The target is a rhodanese-like domain-containing protein from Bacillota, and the sequence used here may be just one domain of it. The site is a largely helical patch with flanking loops, where nonpolar side chains lie among histidines and charged residues. The binder is a nanobody, numbered sequentially along its chain rather than by an antibody convention. All structures and changes in binding are computational predictions, not measurements.

Target sequence: MGIFSNLFNRTDINTAVEEYRNNPGAYLIDVRTGPEYEAGHIEGSINVPLHSIHFIVNHVRDIEAPLYVYCQSGARSGQATSMIKEMGFKNVKNIGGVNRYKGTLVR

Starting nanobody: QVQLVESGGGLVQPGGSLRLSCAASGFIFEIVSMGWYRQAPGKQRELVARFFTAGITIYADSVKGRFTISGDNAKNTVYLQMNSLKPEDTAVYYCNALELILGPRVGFKSYWGQGTQVTVSS

Computed backbone of the complex, before any changes:
């Protein structure tokens, strides 16, 4: 038996975005830079760059709201997830990098 | 050296009110948020309320409508007005400040006060 059920399925951004789309009240957070976001992003996402992540409160004030966090390759989204939790948000999921997203990006 | 000093705790009857203060001193750096956490015996520390620059506030569901966080124009003091207090609000209340650290690794440096006891008992 290889890696059980593909160990990375639960952090797979493609599955995670579908979860987001089926979860009313959830937020999809793009922590890349403004230019990266403008060049193409996942539809419905909100841009809150890592270096100013505390501005997430302009968009989300319910600490119980599910937050799905992505970046380009996964590194920044890990840092962002930790910082958002430190601000008191309870339901924060690092979904990795958009470079592995198979869906259509929007502008 | 950064210090956070809480005050205003005490013993109060159910339905009563208290106002907590947190005075920050020694700040040289950019503080992006200040807030209140509480810890009851045997429980994890939990967020109560948090104040961000520009006046944006967030609250735990358990205190919405009863507690109000606000900041002073001096920018170094945050208050927690606690109304309609309940026995389940009994806890040590801690002030917290978040400093944004920019560099190769972005993060928060977190500062904590020593806490002030709030006891709600008939």
């Amino acid at each position: 038996m290889g890696i059980f059920s593909n160990l990375f399925n639960r952090t797979d951004i493609n599955t995670a975005v579908e979860e987001y789309r089926n979860n009313p009240g959830a937020y999809l957070i793009d922590v890349r830079t403004g230019p990266e976001y403008e060049a193409g992003h996942i539809e419905g996402s909100i841009n809150v760059p890592l270096h100013s992540i505390h501005f997430i409160v302009n968009h989300v004030r319910d600490i119980e709201a599910p937050l799905y966090v992505y970046c380009q390759s996964g590194a920044r989204s890990g840092q962002a997830t930790s910082m958002i939790k430190e601000m008191g948000f309870k339901n924060v999921k690092n979904i990795g990098g958009v470079n592995r997203y198979k869906g259509t990006l929007v502008r | 050296q950064v210090q956070l000093v809480e005050s205003g705790g005490g013993l109060v009857q159910p339905g009563g009110s208290l106002r907590l203060s947190c005075a920050a001193s020694g700040f040289i750096f950019e503080i992006v948020s200040m807030g209140w956490y509480r810890q009851a015996p045997g429980k994890q520390r939990e967020l109560v309320a948090r104040f961000f620059t520009a006046g944006i506030t967030i609250y735990a569901d358990s205190v919405k409508g009863r507690f109000t966080i606000s900041g002073d124009n001096a920018k170094n003091t945050v208050y927690l007005q606690m109304n309609s207090l309940k026995p389940e609000d009994t806890a040590v209340y801690y002030c917290n400040a978040l400093e944004l650290i920019l560099g190769p690794r972005v993060g928060f440096k977190s500062y904590w006060g020593q806490g002030t006891q709030v006891t709600v008992s008939s």

The nanobody's CDR2 lies against target Val57, Arg61 and Met87, while CDR3 covers target Leu50, His51 and Met83. The framework also takes part, with Tyr37 hydrogen bonding to the backbone of target Glu86 and Leu47 resting against target Ile63 and Gly88. Each mutant is compared with its parent, the best design up to that point.

The first mutant is R50Y, and its predicted binding is far weaker. In the parent, CDR2 Arg50 lies along target Met87 and hydrogen bonds to its backbone. The mutant cannot be placed on the target with confidence, so its contacts are unknown. A rigid tyrosine probably cannot match arginine's pairing of a flexible stalk with a hydrogen-bonding tip.

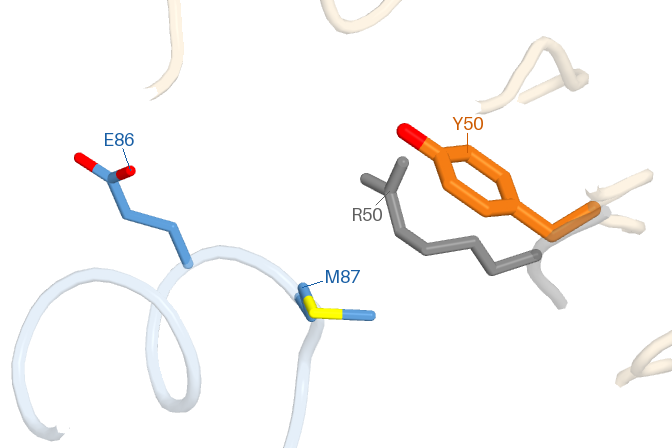
R50Y beside target Glu86 and Met87, with the old side chain in gray, the new one in orange and target residues in blue. These views use one predicted model apiece and draw its polar contacts as dashes; the text follows the consensus of the predictions, so the two can differ.

Y59F+F108L underperforms in silico by a wide margin. CDR2 Tyr59 only grazes target Ile63, and phenylalanine makes no consistent contact. In CDR3, leucine at 108 keeps target Met83 and Met87 but loses Glu86, and binder Ile58 also loses target Phe89. The broad ring at 108 may cover this helix better, though either mutation could be responsible.

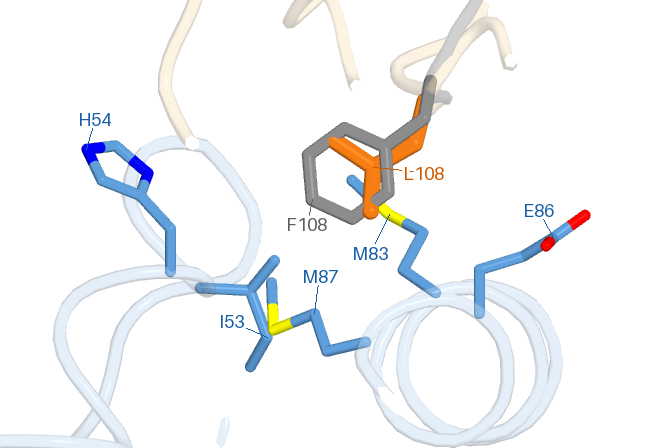
F108L with target Met83, Glu86 and Met87.

With L98W+V106A, predicted affinity is much lower, and no reliable complex emerges. In the parent's CDR3, Leu98 touches target Met87, and Val106 sits against target Leu50 and Met83 while its backbone hydrogen bonds to target Gln79. Tryptophan could crowd the first spot and alanine could underfill the second, but the effects cannot be separated.

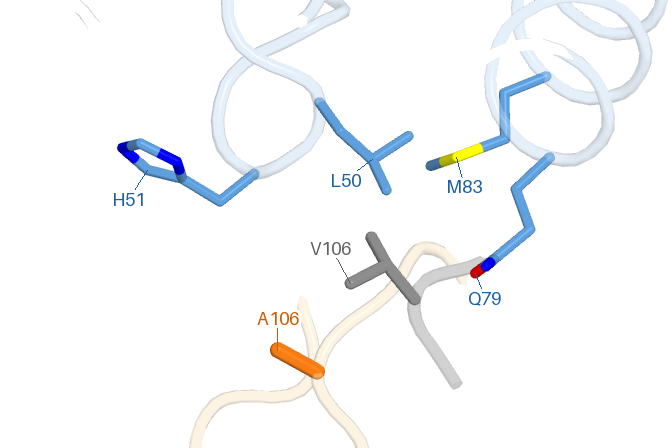
V106A overlaid on the parent's pose, with target Leu50, His51, Gln79 and Met83.

G55E leaves predicted binding about the same. Neither glycine nor glutamate at this CDR2 position makes lasting contact with the target, which probably explains why the added charge matters so little. The parent is kept.

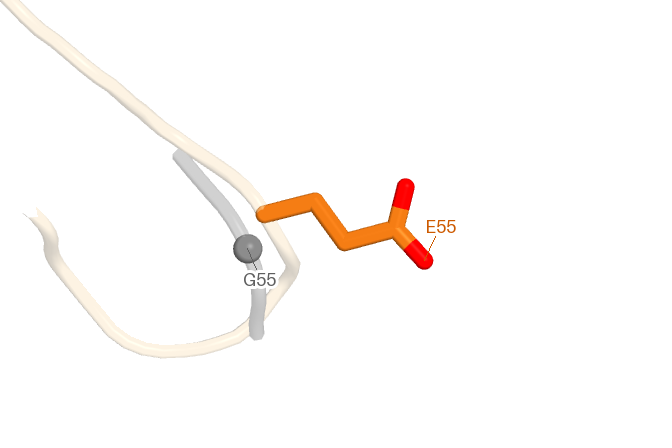
G55E, with no target residue near enough to be drawn.

For I56W+V106Y, predicted binding is far weaker. Binder Trp56 still meets target Val57 and Arg61 and now hydrogen bonds to Asn58. Binder Tyr106 keeps the valine's contacts and adds hydrogen bonds to the backbone of target Leu50 and His51. Elsewhere, binder Phe108 gains target His54, but Tyr37 loses its bond to target Glu86, Ile58 loses target Phe89, and Leu102 loses target His51. The larger rings seem to make local gains at the expense of the overall fit.

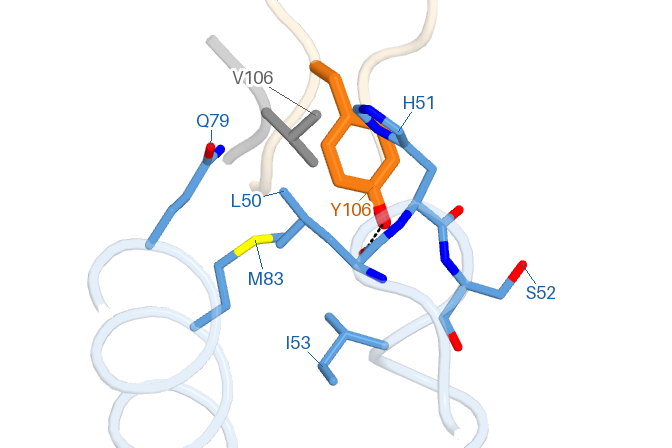
V106Y among target Leu50, His51, Gln79 and Met83.

V32P+R50Y+I56W+L100I greatly underperforms the parent in silico. Its position on the target is uncertain, as it was for R50Y alone, and that mutation may be explanation enough. Little can therefore be learned about the others, including proline in place of CDR1 Val32, which normally rests against target His54.

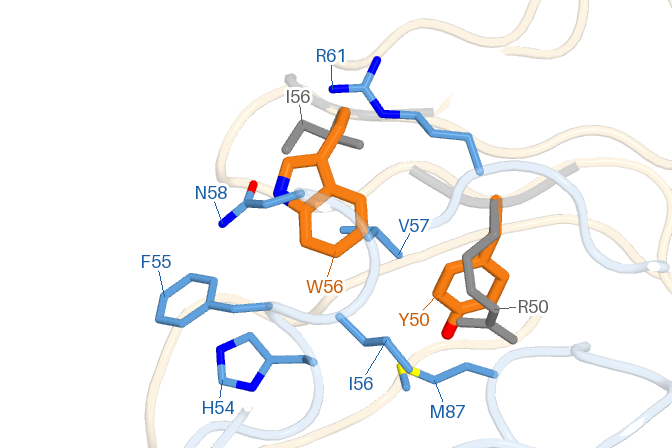
I56W and R50Y overlaid on the parent's pose, near target Val57, Asn58, Arg61 and Met87.

L98G gives a much lower predicted affinity, with no dependable binding arrangement. Glycine removes the binder side chain that touches target Met87 and may also loosen the base of CDR3. Since this is a single mutation, it is direct evidence that Leu98 matters in the model.

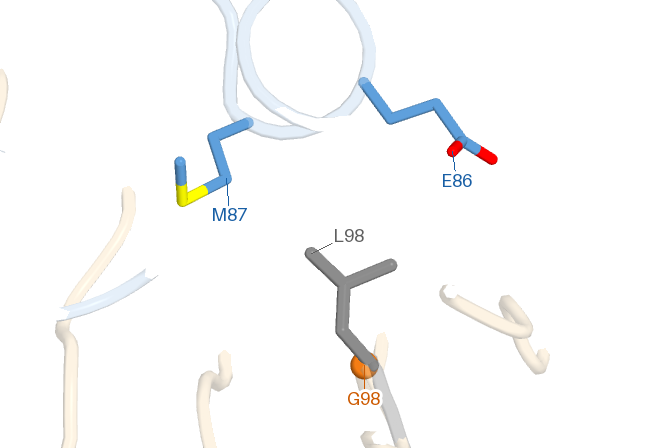
L98G overlaid on the parent's pose, beside target Glu86 and Met87.

Predicted binding is far weaker for V32L+F52W+R105S+F108Y, whose placement is also unresolved. In the parent, Val32 meets target His54, Phe52 meets target Val57 and Met87, and Phe108 lies across the helix bearing Met87. Enlarging all three may overfill the interface, although the loss of binder Arg105, which skims target Gln79, cannot be ruled out.

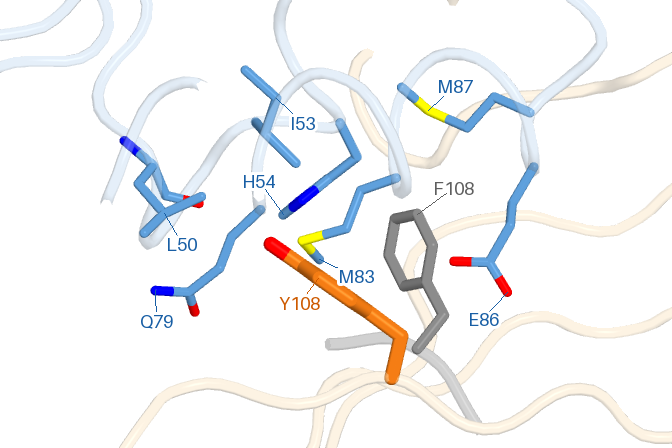
F108Y overlaid on the parent's pose, with target His54, Met83, Glu86 and Met87.

A54I outperforms the parent in silico. Alanine at this CDR2 position makes no regular contact, whereas isoleucine reaches target Phe55 and Val57, probably burying nonpolar surface that was left uncovered. Binder Ile56 gives up target Asn58, and framework Asp61 is no longer close to the like charge of target Glu64. This mutant becomes the parent.

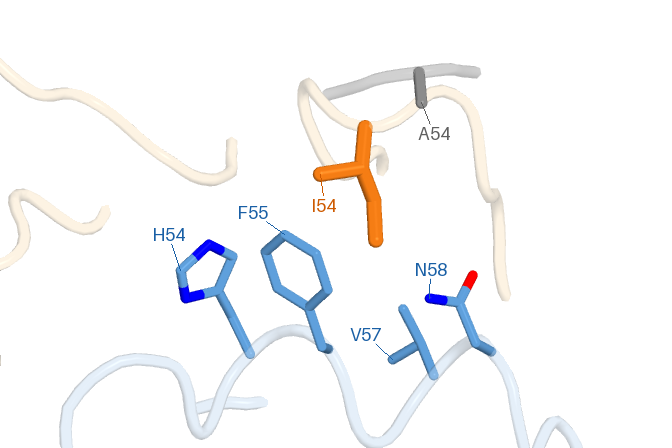
A54I with target His54, Phe55, Val57 and Asn58.

With I56P+R105P, predicted affinity is lower. Binder Pro56 keeps target Val57 and Arg61 and adds Asn58, but neighboring Ile54 loses target Val57. Binder Pro105 lacks the arginine's light contact with target Gln79. Proline restricts the backbone, so a change in CDR2 shape is plausible, though neither mutation is isolated.

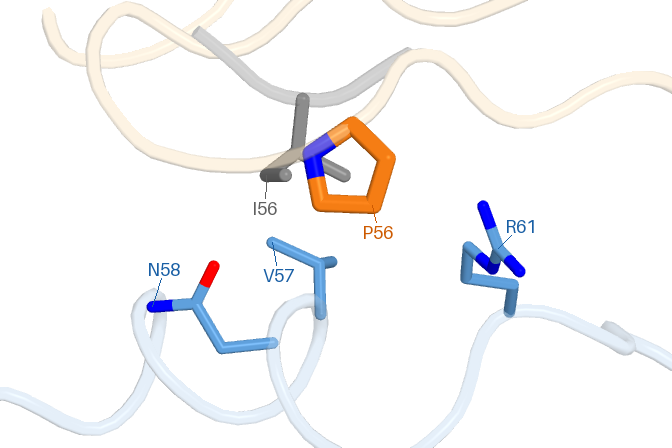
I56P beside target Val57, Asn58 and Arg61.

T57S+I58N+L102R+V106I is predicted to bind far more weakly, and the model settles on no trustworthy complex. The threonine and valine swaps are conservative. The others put polar asparagine where binder Ile58 lies against target Arg61, and a positive charge where binder Leu102 meets target His51. Losing those nonpolar side chains is one possible cause.

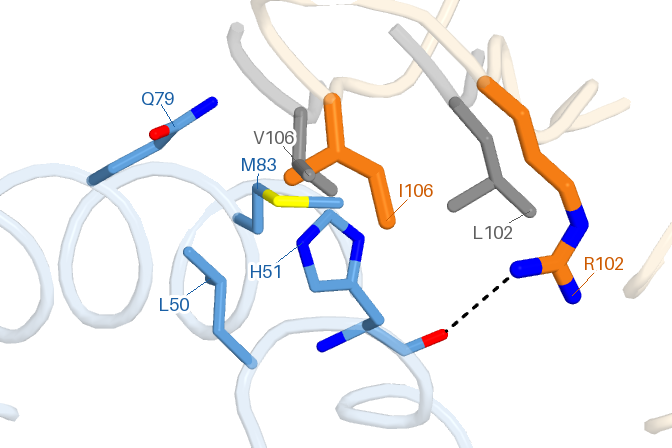
V106I and L102R with target Leu50, His51, Gln79 and Met83.

Predicted binding is stronger with R105P+G107R. Binder position 105 still only brushes target Gln79, position 107 only brushes target Met83, and Val106 loses its backbone hydrogen bond to Gln79. The contacts do not explain the gain. Adding a proline and removing a glycine might stiffen CDR3 in a useful shape. Both mutations are carried forward.

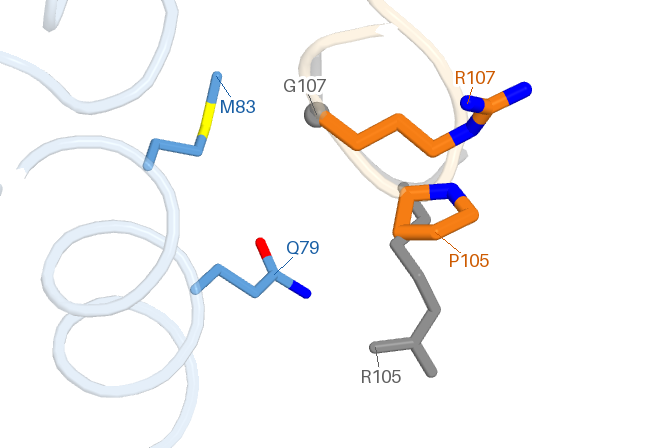
R105P and G107R near target Gln79 and Met83.

I28V+I56V+E99K+K109D has a higher predicted affinity. Binder Val56 touches target Val57 and Arg61 just as isoleucine did, and the other mutated positions have no persistent target contact. The backbone hydrogen bond from binder Val106 to target Gln79 returns. The rearranged charges at 99 and 109 may influence the shape of CDR3, but that is conjecture. All four mutations pass into the new parent.

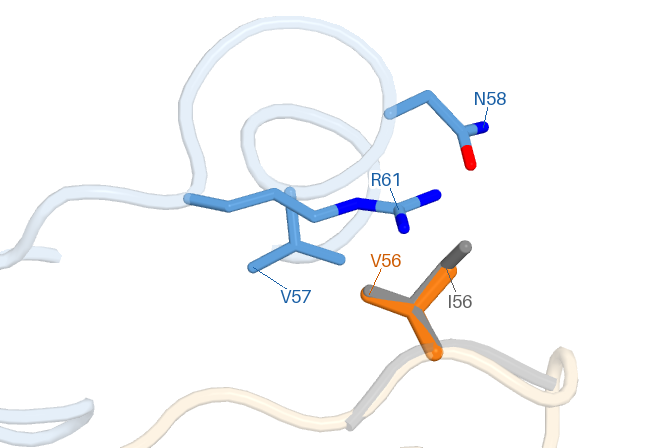
I56V with target Val57, Asn58 and Arg61.

The reversion V56I performs about as well as the parent in silico. Either side chain meets target Val57 and Arg61, so the extra carbon appears unimportant. This suggests that the preceding gain came from somewhere among I28V, E99K and K109D. Val56 stays.

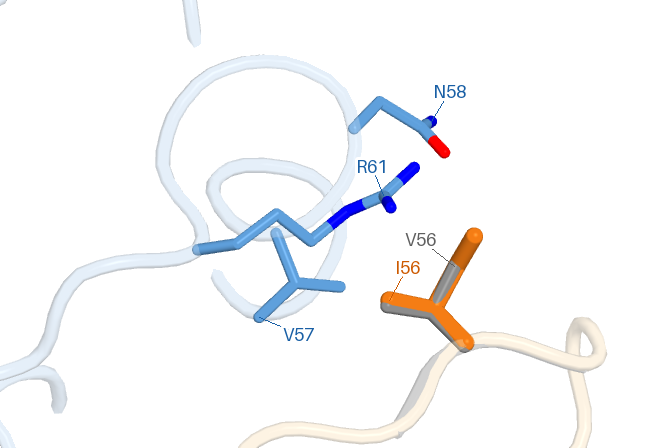
V56I with target Val57, Asn58 and Arg61.

For I54A+L100I, predicted affinity is much lower. Returning binder position 54 to alanine removes the contact with target Phe55. In CDR3, Leu100 lightly touches target His51, His54 and Met83, whereas isoleucine settles against Met83. The earlier result for A54I makes the reversion a likely cause, though L100I may contribute.

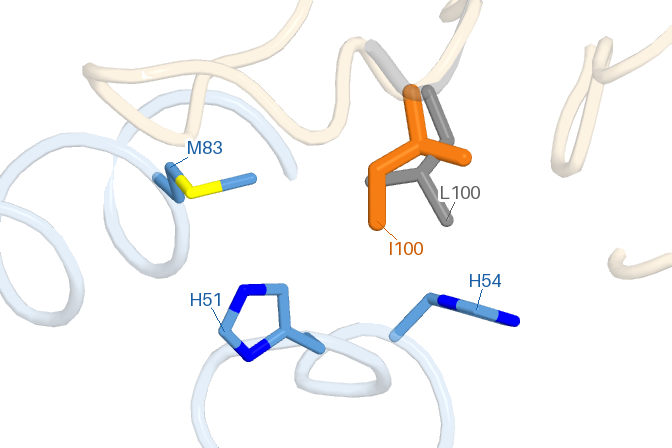
L100I with target His51, His54 and Met83.

R107G+F108Y underperforms in silico. Binder Tyr108 covers target Met83, Glu86 and Met87 as phenylalanine did, and glycine at 107 gives up only a marginal contact with target Gln79. Binder Leu98 gains target Glu86, while Leu102 loses target His51. A more flexible loop or a poorly accommodated hydroxyl could each account for the result.

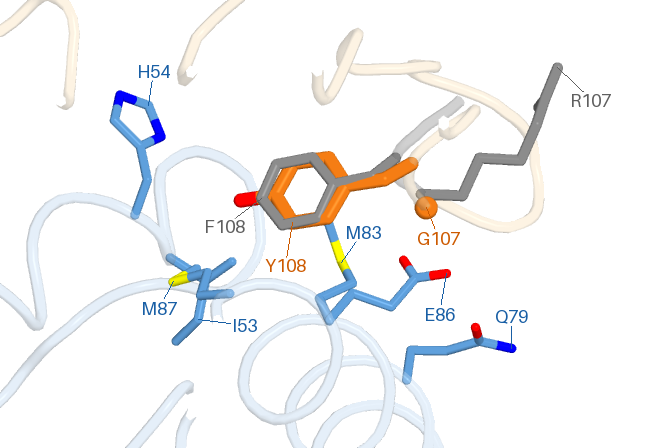
F108Y and R107G with target Gln79, Met83, Glu86 and Met87.

Predicted binding is weaker for I54L+L100F. Binder Leu54 still reaches target Phe55, and Phe100 makes fuller contact with target His51, His54 and Met83. However, binder Phe52 loses target His54, which it touches in the current parent, and Ile58 loses target Phe89. The new ring may displace CDR2, or leucine's different branching may seat that loop less well.

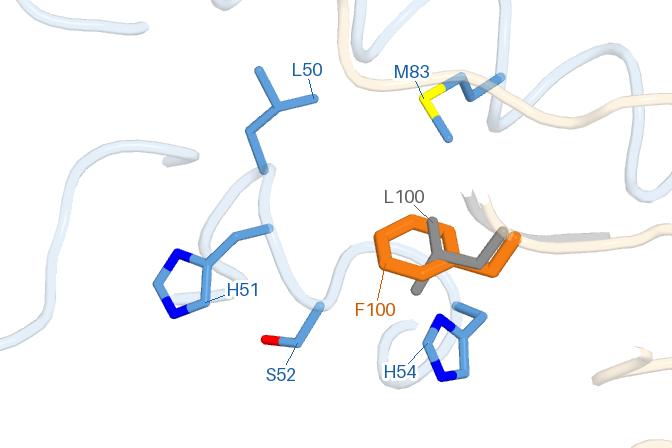
L100F among target His51, His54 and Met83.

F52L+V56L lowers predicted affinity. Binder Leu52 keeps target Val57 and Met87 but loses His54, while Leu56 retains the valine's partners. The whole nanobody shifts, gaining CDR2 contacts that include a backbone hydrogen bond from Ile54 to target Arg61. Meanwhile, framework Tyr37 loses its bond to target Glu86, and Leu47 leaves target Ile63 and Gly88. The new contacts apparently do not make up for the lost ones.

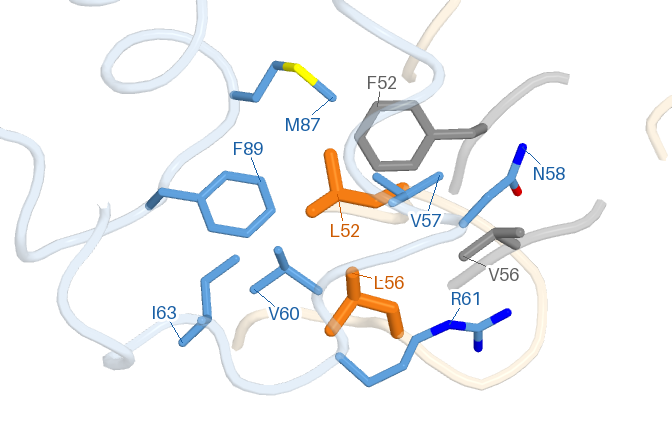
F52L and V56L with target Val57, Arg61 and Met87.

The best design overall is I28V+A54I+I56V+E99K+R105P+G107R+K109D. Its predicted binding is far stronger than that of the starting nanobody, and its interface is modelled with confidence.

Final nanobody: QVQLVESGGGLVQPGGSLRLSCAASGFVFEIVSMGWYRQAPGKQRELVARFFTIGVTIYADSVKGRFTISGDNAKNTVYLQMNSLKPEDTAVYYCNALKLILGPPVRFDSYWGQGTQVTVSS

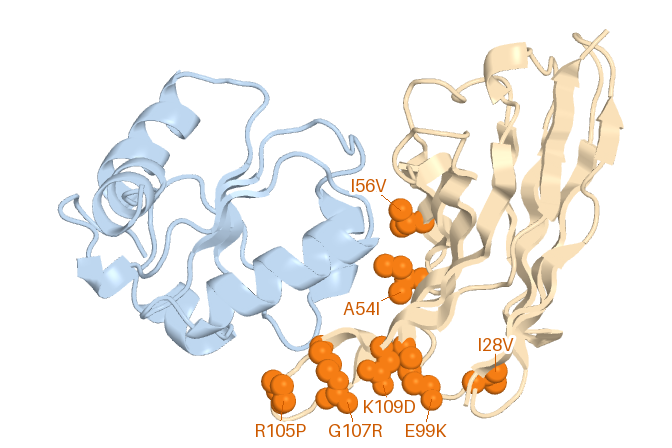
The final complex, with the target in pale blue, the nanobody in pale orange and the side chains that differ from the start as orange spheres.

The predictions favor a binder that surrounds target Met87 and covers the nonpolar surface nearby. Binder Arg50, Phe52, Leu98 and Phe108 do this, with single mutations supporting arginine at 50 and a nonpolar side chain at 98. The case for phenylalanine at 52 and 108 rests on combined mutations. Isoleucine at binder position 54 is favored for reaching target Phe55, and either valine or isoleucine at 56 suits target Val57 and Arg61.

Around this core, the favored design keeps modest aliphatic side chains: Val32 against target His54, Leu47 and Ile58 near target Ile63, Leu102 against target His51, and Val106 against target Leu50 and Met83. It also keeps the hydrogen bond from Tyr37 to the backbone of target Glu86. In CDR3, Pro105 with Arg107 is favored despite little direct contact.

The predictions argue against tyrosine at binder position 50, glycine at 98 and a return to alanine at 54. They also counsel caution with larger aromatic rings at positions already touching the target, since contacts gained there can come with losses elsewhere in the interface.